Scientist: The target is a DUF7683 domain-containing protein from Gammaproteobacteria: MIDFKYKVRRYIAEYSEETEELIAEHELIDFDLNKFKIEFGEINPEQPMFGCYPISPSNISFLEKYLGNELKWDFQKSSFFVEARAI

The starting nanobody is: QVQLVESGGALVQPGGSLRLSCAASGFTIKYYSMRWYRQAPGKEREWVAYIRAWGTYTSYEDSVKGRFTISRDDARNTVYLQMNSLKPEDTAVYYCAKLYGGEPPGLVDSWGQGTQVTVSS

In silico complex, binder last:
């Protein structure tokens, strides 16, 4: 178990492809760092995935397990990232 | 691990220009939003410029808008700060910082060692 310097919120950030502005944050439930590192290719054991990890359509079935509400995936209008924010 | 190494600081006259570089190792900057901060003698470290991961969005502290430009080269794992129309008030140690998440600016995860910029006639 990785000991974090800070407590963090884990969420999916949705950005407009047109304006690059943040549209929404979609909270992740029961976040599992080890499973997310495998899914998104973070091989460094010391990195707690605090950066921005891009989501592609191939990640959707994995991510659906960690979402409380249905998310509308429109990759034409939006880009999506797994992100963290210190609280 | 994580290292951020700033370079390019120098003594310049008012109105001059400098380009600072921040070379990163131990992580891949393309996954991270990055900032420049500065600390003048006797003052607290303050935010200067921000650039988002996975995009072109940038933002600046009001006193440097129009004069400073942050950029990134993810292939070279490097962030830059182009400083134009330098003023004595810009004298400070400049630090590169690795941030959490995306927008707006979050807590700083890691700092560089800093590079000294001195603007003096």
């Amino acid at each position: 178990m990785i000991d974090f310097k800070y407590k963090v919120r884990r969420y999916i950030a949705e950005y407009s492809e047109e304006t690059e502005e943040l549209i929404a944050e979609h909270e992740l439930i029961d976040f599992d760092l080890n499973k997310f590192k495998i899914e998104f290719g973070e091989i460094n054991p010391e990195q707690p995935m605090f950066g921005c990890y891009p989501i592609s359509p191939s990640n959707i079935s994995f991510l659906e397990k960690y979402l409380g509400n249905e998310l509308k995936w429109d990759f034409q209008k939006s880009s999506f990232f797994v992100e963290a924010r210190a609280i | 691990q994580v290292q951020l190494v700033e370079s390019g600081g120098a003594l310049v006259q008012p109105g001059g220009s400098l380009r600072l570089s921040c070379a990163a190792s131990g992580f891949t900057i393309k996954y991270y939003s990055m900032r420049w901060y500065r600390q003048a003698p006797g003052k607290e470290r303050e935010w200067v410029a921000y650039i988002r991961a996975w995009g072109t969005y940038t933002s600046y502290e009001d006193s440097v808008k129009g004069r400073f430009t942050i950029s990134r080269d993810d292939a070279r794992n490097t962030v830059y700060l182009q400083m134009n129309s330098l003023k004595p008030e810009d004298t400070a140690v400049y630090y590169c910082a690795k941030l959490y998440g995306g927008e707006p600016p979050g807590l700083v995860d890691s700092w560089g060692q800093g590079t000294q910029v001195t603007v003096s006639s």

Colleague: All structures and binding effects here are computed, and would need experiments to confirm them.

Scientist: Numbering each chain sequentially, would the binder substitutions W to G at position 54, Y to L at 100 and G to S at 102 tighten or loosen the grip?

Colleague: Loosen it, the prediction says. In the starting design, our baseline, binder W54 rests against target C52, P54 and F81, and binder Y100 against target Y6, V8 and F50. Smaller side chains may sacrifice that packing, but the variant has no reliable pose.

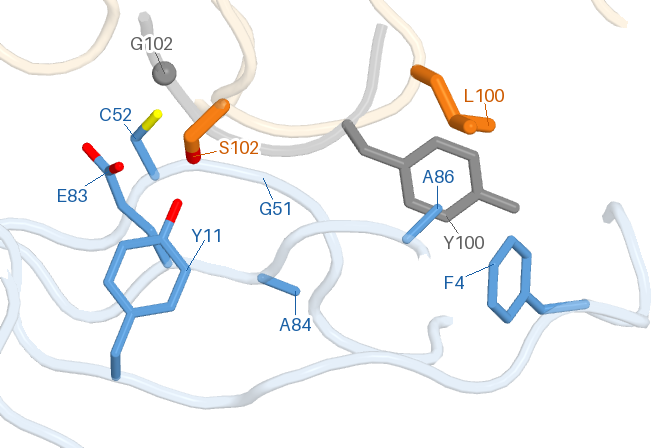
G to S at 102 and Y to L at 100 near target C52, E83 and A84, with old side chains gray, new ones orange and target residues blue. Only one of the repeated predictions is pictured each time, with dashes for its possible hydrogen bonds; only those that persist from model to model count as bonds in the text.

Scientist: Could W to I at position 54 and P to W at 104 boost affinity?

Colleague: No, predicted binding falls. Binder P104 only grazes target R85, so I suspect the loss of tryptophan's broad ring and its hydrogen bond to the target's C52 backbone, though this round changes both and leaves the pose uncertain.

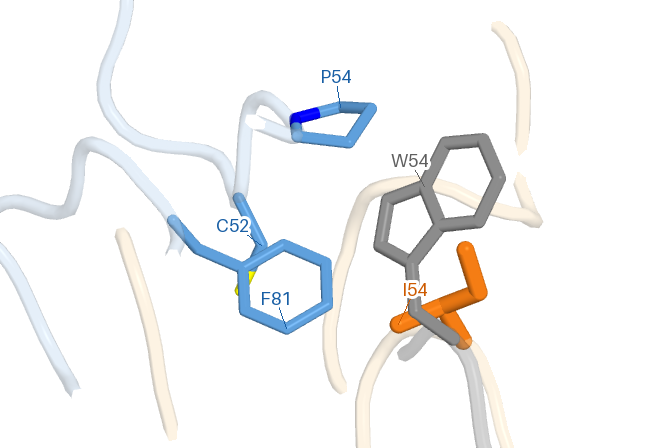
W to I at 54, overlaid on the baseline pose beside target C52, P54 and F81.

Scientist: Does R to N at position 52 make a better or worse binder?

Colleague: A far worse one, as modelled. Binder R52 lies against target Y15 and forms a salt bridge with target E20. Short, neutral asparagine probably replaces neither, although its placement is unresolved.

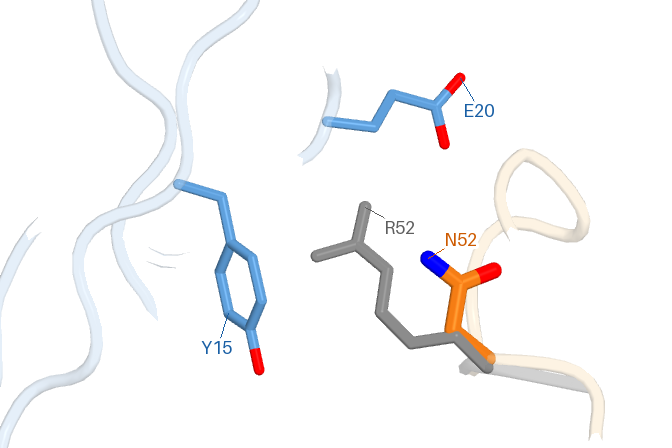
R to N at 52, overlaid on the baseline pose beside target Y15 and E20.

Scientist: Would Y to P at position 100 tighten or loosen the grip?

Colleague: The predicted grip loosens. No dependable pose emerges, but proline removes the ring lying on target Y6, V8 and F50, and may distort the binder's CDR3 loop.

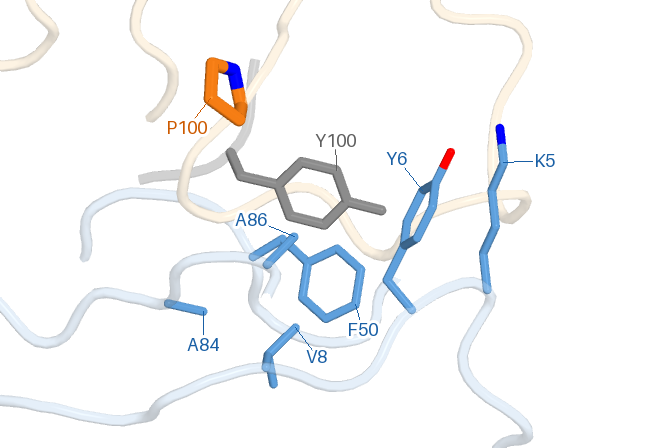
Y to P at 100, overlaid on the baseline pose beside target Y6, V8 and F50.

Scientist: Could W to F at position 54, T to D at 56 and Y to I at 100 boost binding?

Colleague: No, it is expected to stay level. Binder F54 keeps target P54 and F81 but loses C52, and binder D56 gives up the hydrogen bonds to target E20. Binder I100 fits against target Y6, F50 and A84. Gains and losses may cancel.

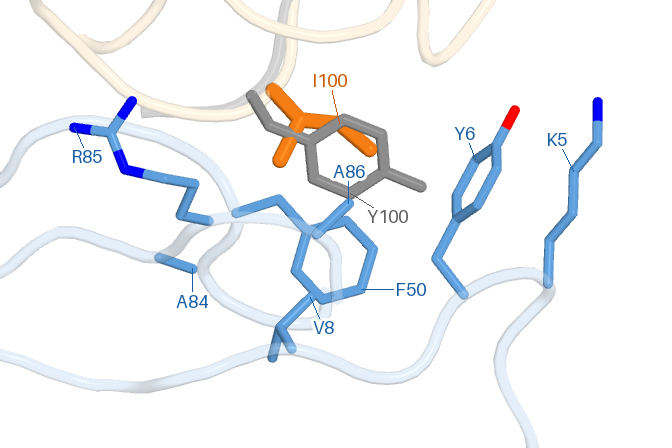
Y to I at 100 among target Y6, F50 and A84.

Scientist: Is the binder better or worse with G to R at position 102 and L to E at 107?

Colleague: Far better, by prediction, and this becomes the baseline. Binder G102 offers only a backbone hydrogen bond to target E83, whereas arginine stretches across target Y15, C52 and F81, and its guanidinium suits aromatic rings. Binder E107 keeps target A86 but loses Y6. The new packing plausibly outweighs lost hydrogen bonds to target E20, though the substitutions share credit.

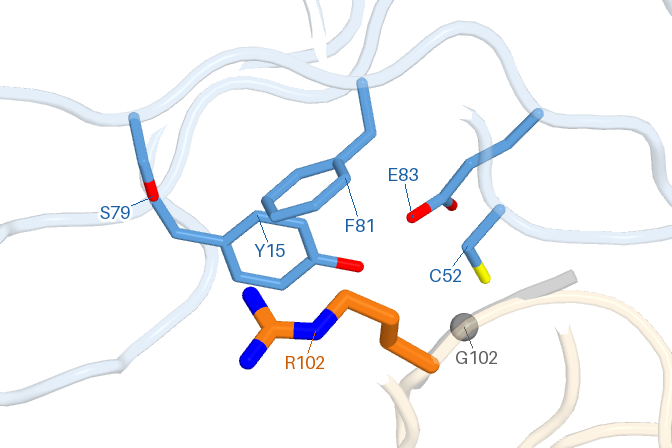
G to R at 102 beside target Y15, C52 and F81.

Scientist: Would Y to K at position 32 and D to F at 109 tighten or loosen the grip?

Colleague: Loosen it sharply, as computed. Binder Y32, in CDR1, hydrogen-bonds to target Q47 and covers F50 and G51, while binder D109 only brushes target F50. Losing the tyrosine is the likelier cause, but there is no trustworthy pose to check.

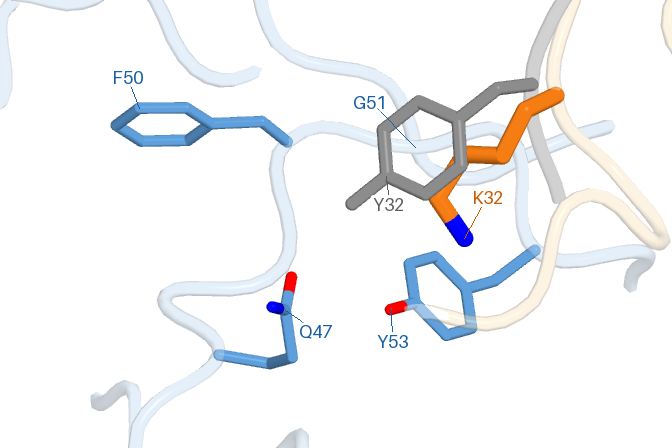
Y to K at 32, overlaid on the baseline pose beside target Q47, F50 and G51.

Scientist: Could Y to I at position 100 boost affinity by itself?

Colleague: Yes, predicted binding improves, and it joins the baseline. Isoleucine keeps target F50, A84 and R85, trading V8 and A86 for Y6. Its compact, hydrophobic shape may let CDR3 settle closer, since binder V108 and D109 gain backbone hydrogen bonds to target Y6 and K5.

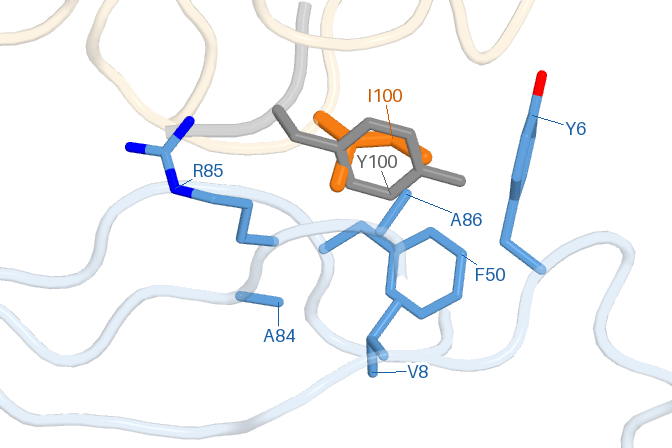
Y to I at 100 among target Y6, F50, A84 and R85.

Scientist: Do W to L at position 54, L to I at 99 and R to I at 102 make a better or worse binder?

Colleague: A much worse one, in the prediction. Binder L99 hardly meets the target, but binder W54 and R102 both cover target C52 and F81. Shrinking both may expose that patch, though the new contacts are uncertain.

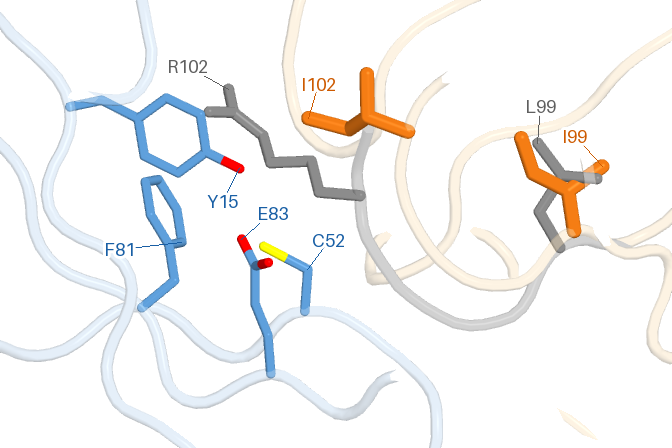
R to I at 102 and L to I at 99, overlaid on the baseline pose near target Y15, C52 and F81.

Scientist: What happens to the grip with Y to W at position 57, K to H at 98 and D to L at 109?

Colleague: It is predicted to tighten, and all three enter the baseline. Binder W57 reaches target E20, where tyrosine has no lasting contact, while binder 98 contributes little contact either way. Binder L109 exchanges a backbone hydrogen bond to target K5 for hydrophobic packing with target Y6 and F50. These gains may offset the loss of binder R52's salt bridge.

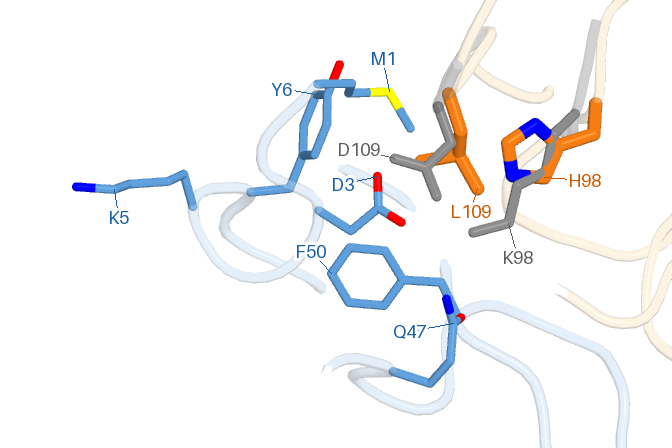
D to L at 109 and K to H at 98 near target Y6, Q47 and F50.

Scientist: Could F to H at position 27 and S to A at 110 boost binding?

Colleague: No, computed binding drops steeply. Binder 27 only skims the target before and after, and 110 makes no stable contact. Binder G26 loses its backbone hydrogen bond to target Q47, but the contacts hardly explain so large a fall.

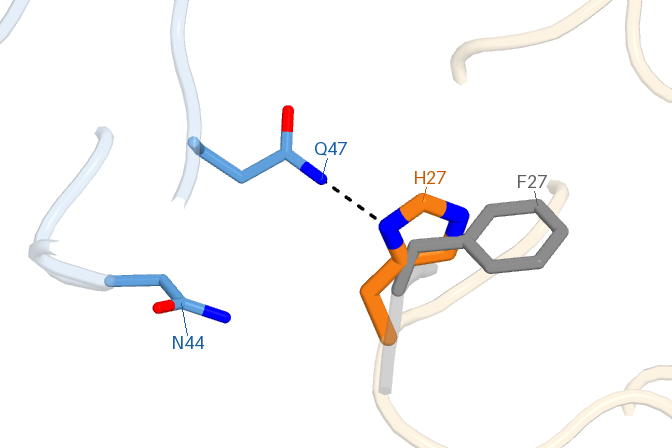
F to H at 27 near target N44 and Q47.

Scientist: Does R to S at position 102 leave the binder better or worse?

Colleague: Far worse, as modelled. Serine hydrogen-bonds to target Y15 and E83 but abandons the packing across Y15, C52 and F81. This round suggests that covering the patch matters more than adding polar bonds.

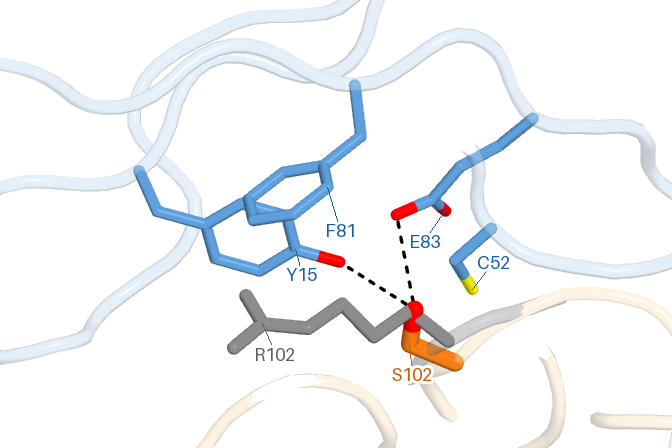
R to S at 102 beside target Y15, F81 and E83.

Scientist: Would F to V at position 27, Y to R at 32 and L to Y at 109 tighten or loosen the grip?

Colleague: Loosen it greatly, by prediction. Binder R32 still bonds to target Q47 but loses F50, which may favor an aromatic partner there. Binder V27 stays peripheral, and binder Y109 keeps its packing while adding target D3. No substitution can be blamed alone.

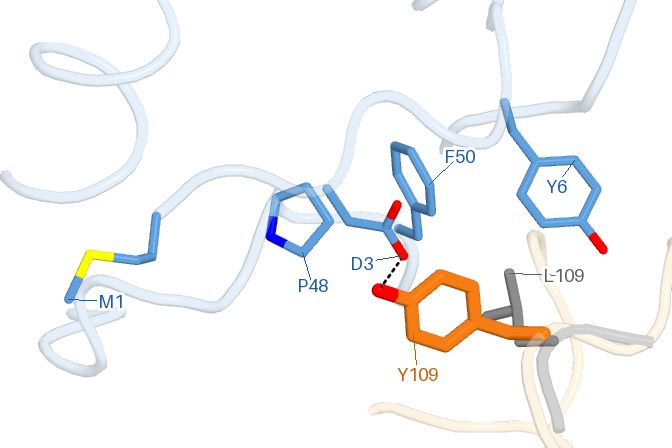
L to Y at 109 beside target D3, Y6 and F50.

Scientist: Could R to K at position 102 boost affinity?

Colleague: No, expected affinity falls. Lysine keeps the charge and still meets target Y15, C52 and F81, so lost partners don't explain it. Perhaps arginine's flat guanidinium fits those rings better.

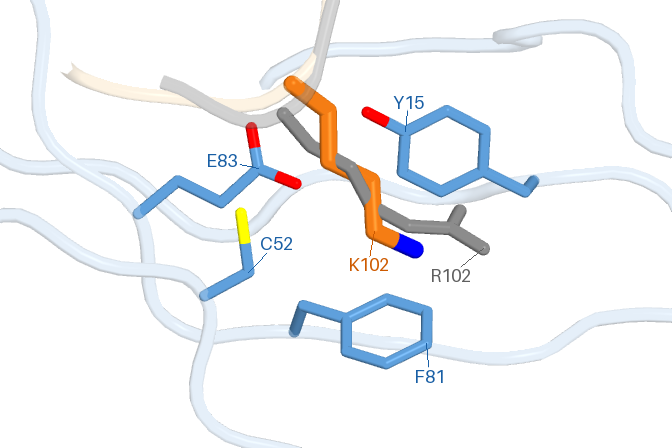
R to K at 102 beside target Y15, C52 and F81.

Scientist: Is the binder better or worse with R to D at position 102, E to L at 107 and L to D at 109?

Colleague: Far worse, as computed. Binder D102 leaves the aromatic patch, binder L107 slips to the edge of target Y6 and A86, and binder D109 trades its packing for a salt bridge with target K5. That bridge apparently cannot repay the losses.

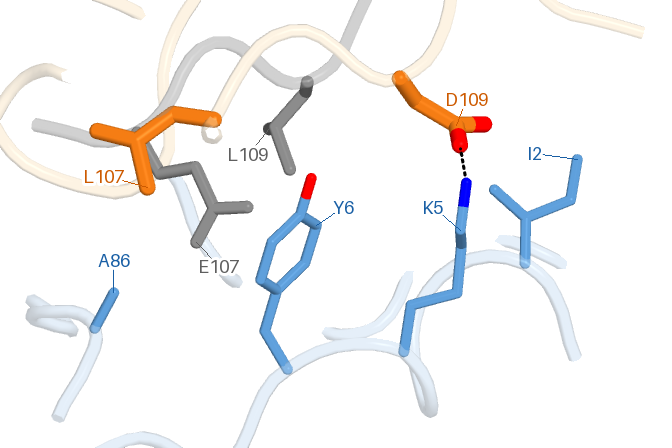
L to D at 109 and E to L at 107 near target K5, Y6 and A86, with the baseline overlaid on the new pose.

Scientist: Would W to G at position 54 and R to S at 102 tighten or loosen the grip?

Colleague: The predicted grip is far looser. The variant cannot be placed reliably, but it lacks both large side chains that cover target C52 and F81, which probably accounts for the drop.

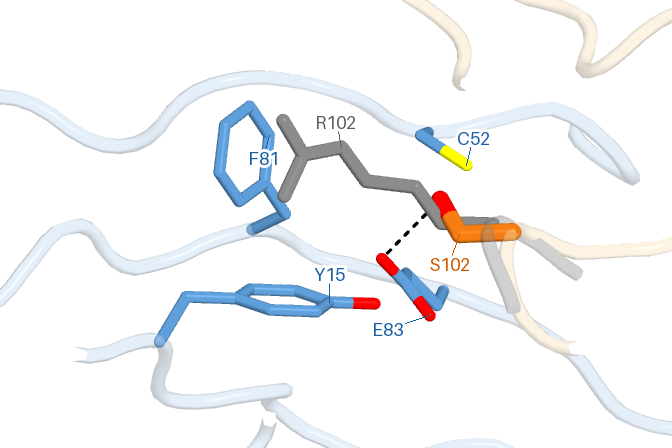
R to S at 102 near target Y15, C52 and F81.

Scientist: Which design ranks highest overall?

Colleague: The baseline from round ten, predicted to bind far better than the start, with a confidently modelled interface. It carries W57, H98, I100, R102, E107 and L109: QVQLVESGGALVQPGGSLRLSCAASGFTIKYYSMRWYRQAPGKEREWVAYIRAWGTWTSYEDSVKGRFTISRDDARNTVYLQMNSLKPEDTAVYYCAHLIGREPPGEVLSWGQGTQVTVSS

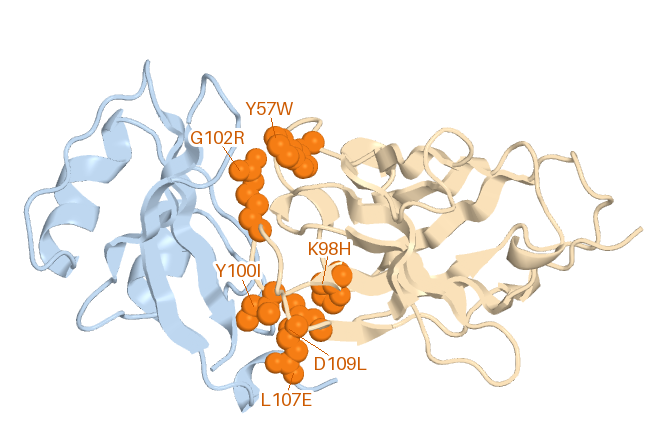
The final complex, with the target pale blue, the binder pale orange and side chains that differ from the start as orange spheres.

Scientist: What does this target want from a binder?

Colleague: The predictions favor covering two aromatic patches. Target Y15, C52 and F81 prefer arginine at binder 102, with binder W54 extending the cover to target P54. Around target Y6 and F50, they favor isoleucine at binder 100 and, less certainly, leucine at 109. They also favor keeping binder Y32 against target Q47 and F50, and binder R52 near target E20. They disfavor small or acidic residues at binder 102, proline at 100 and glycine at 54, and both variants replacing binder F27 fare poorly, although several of these warnings rest on combined substitutions.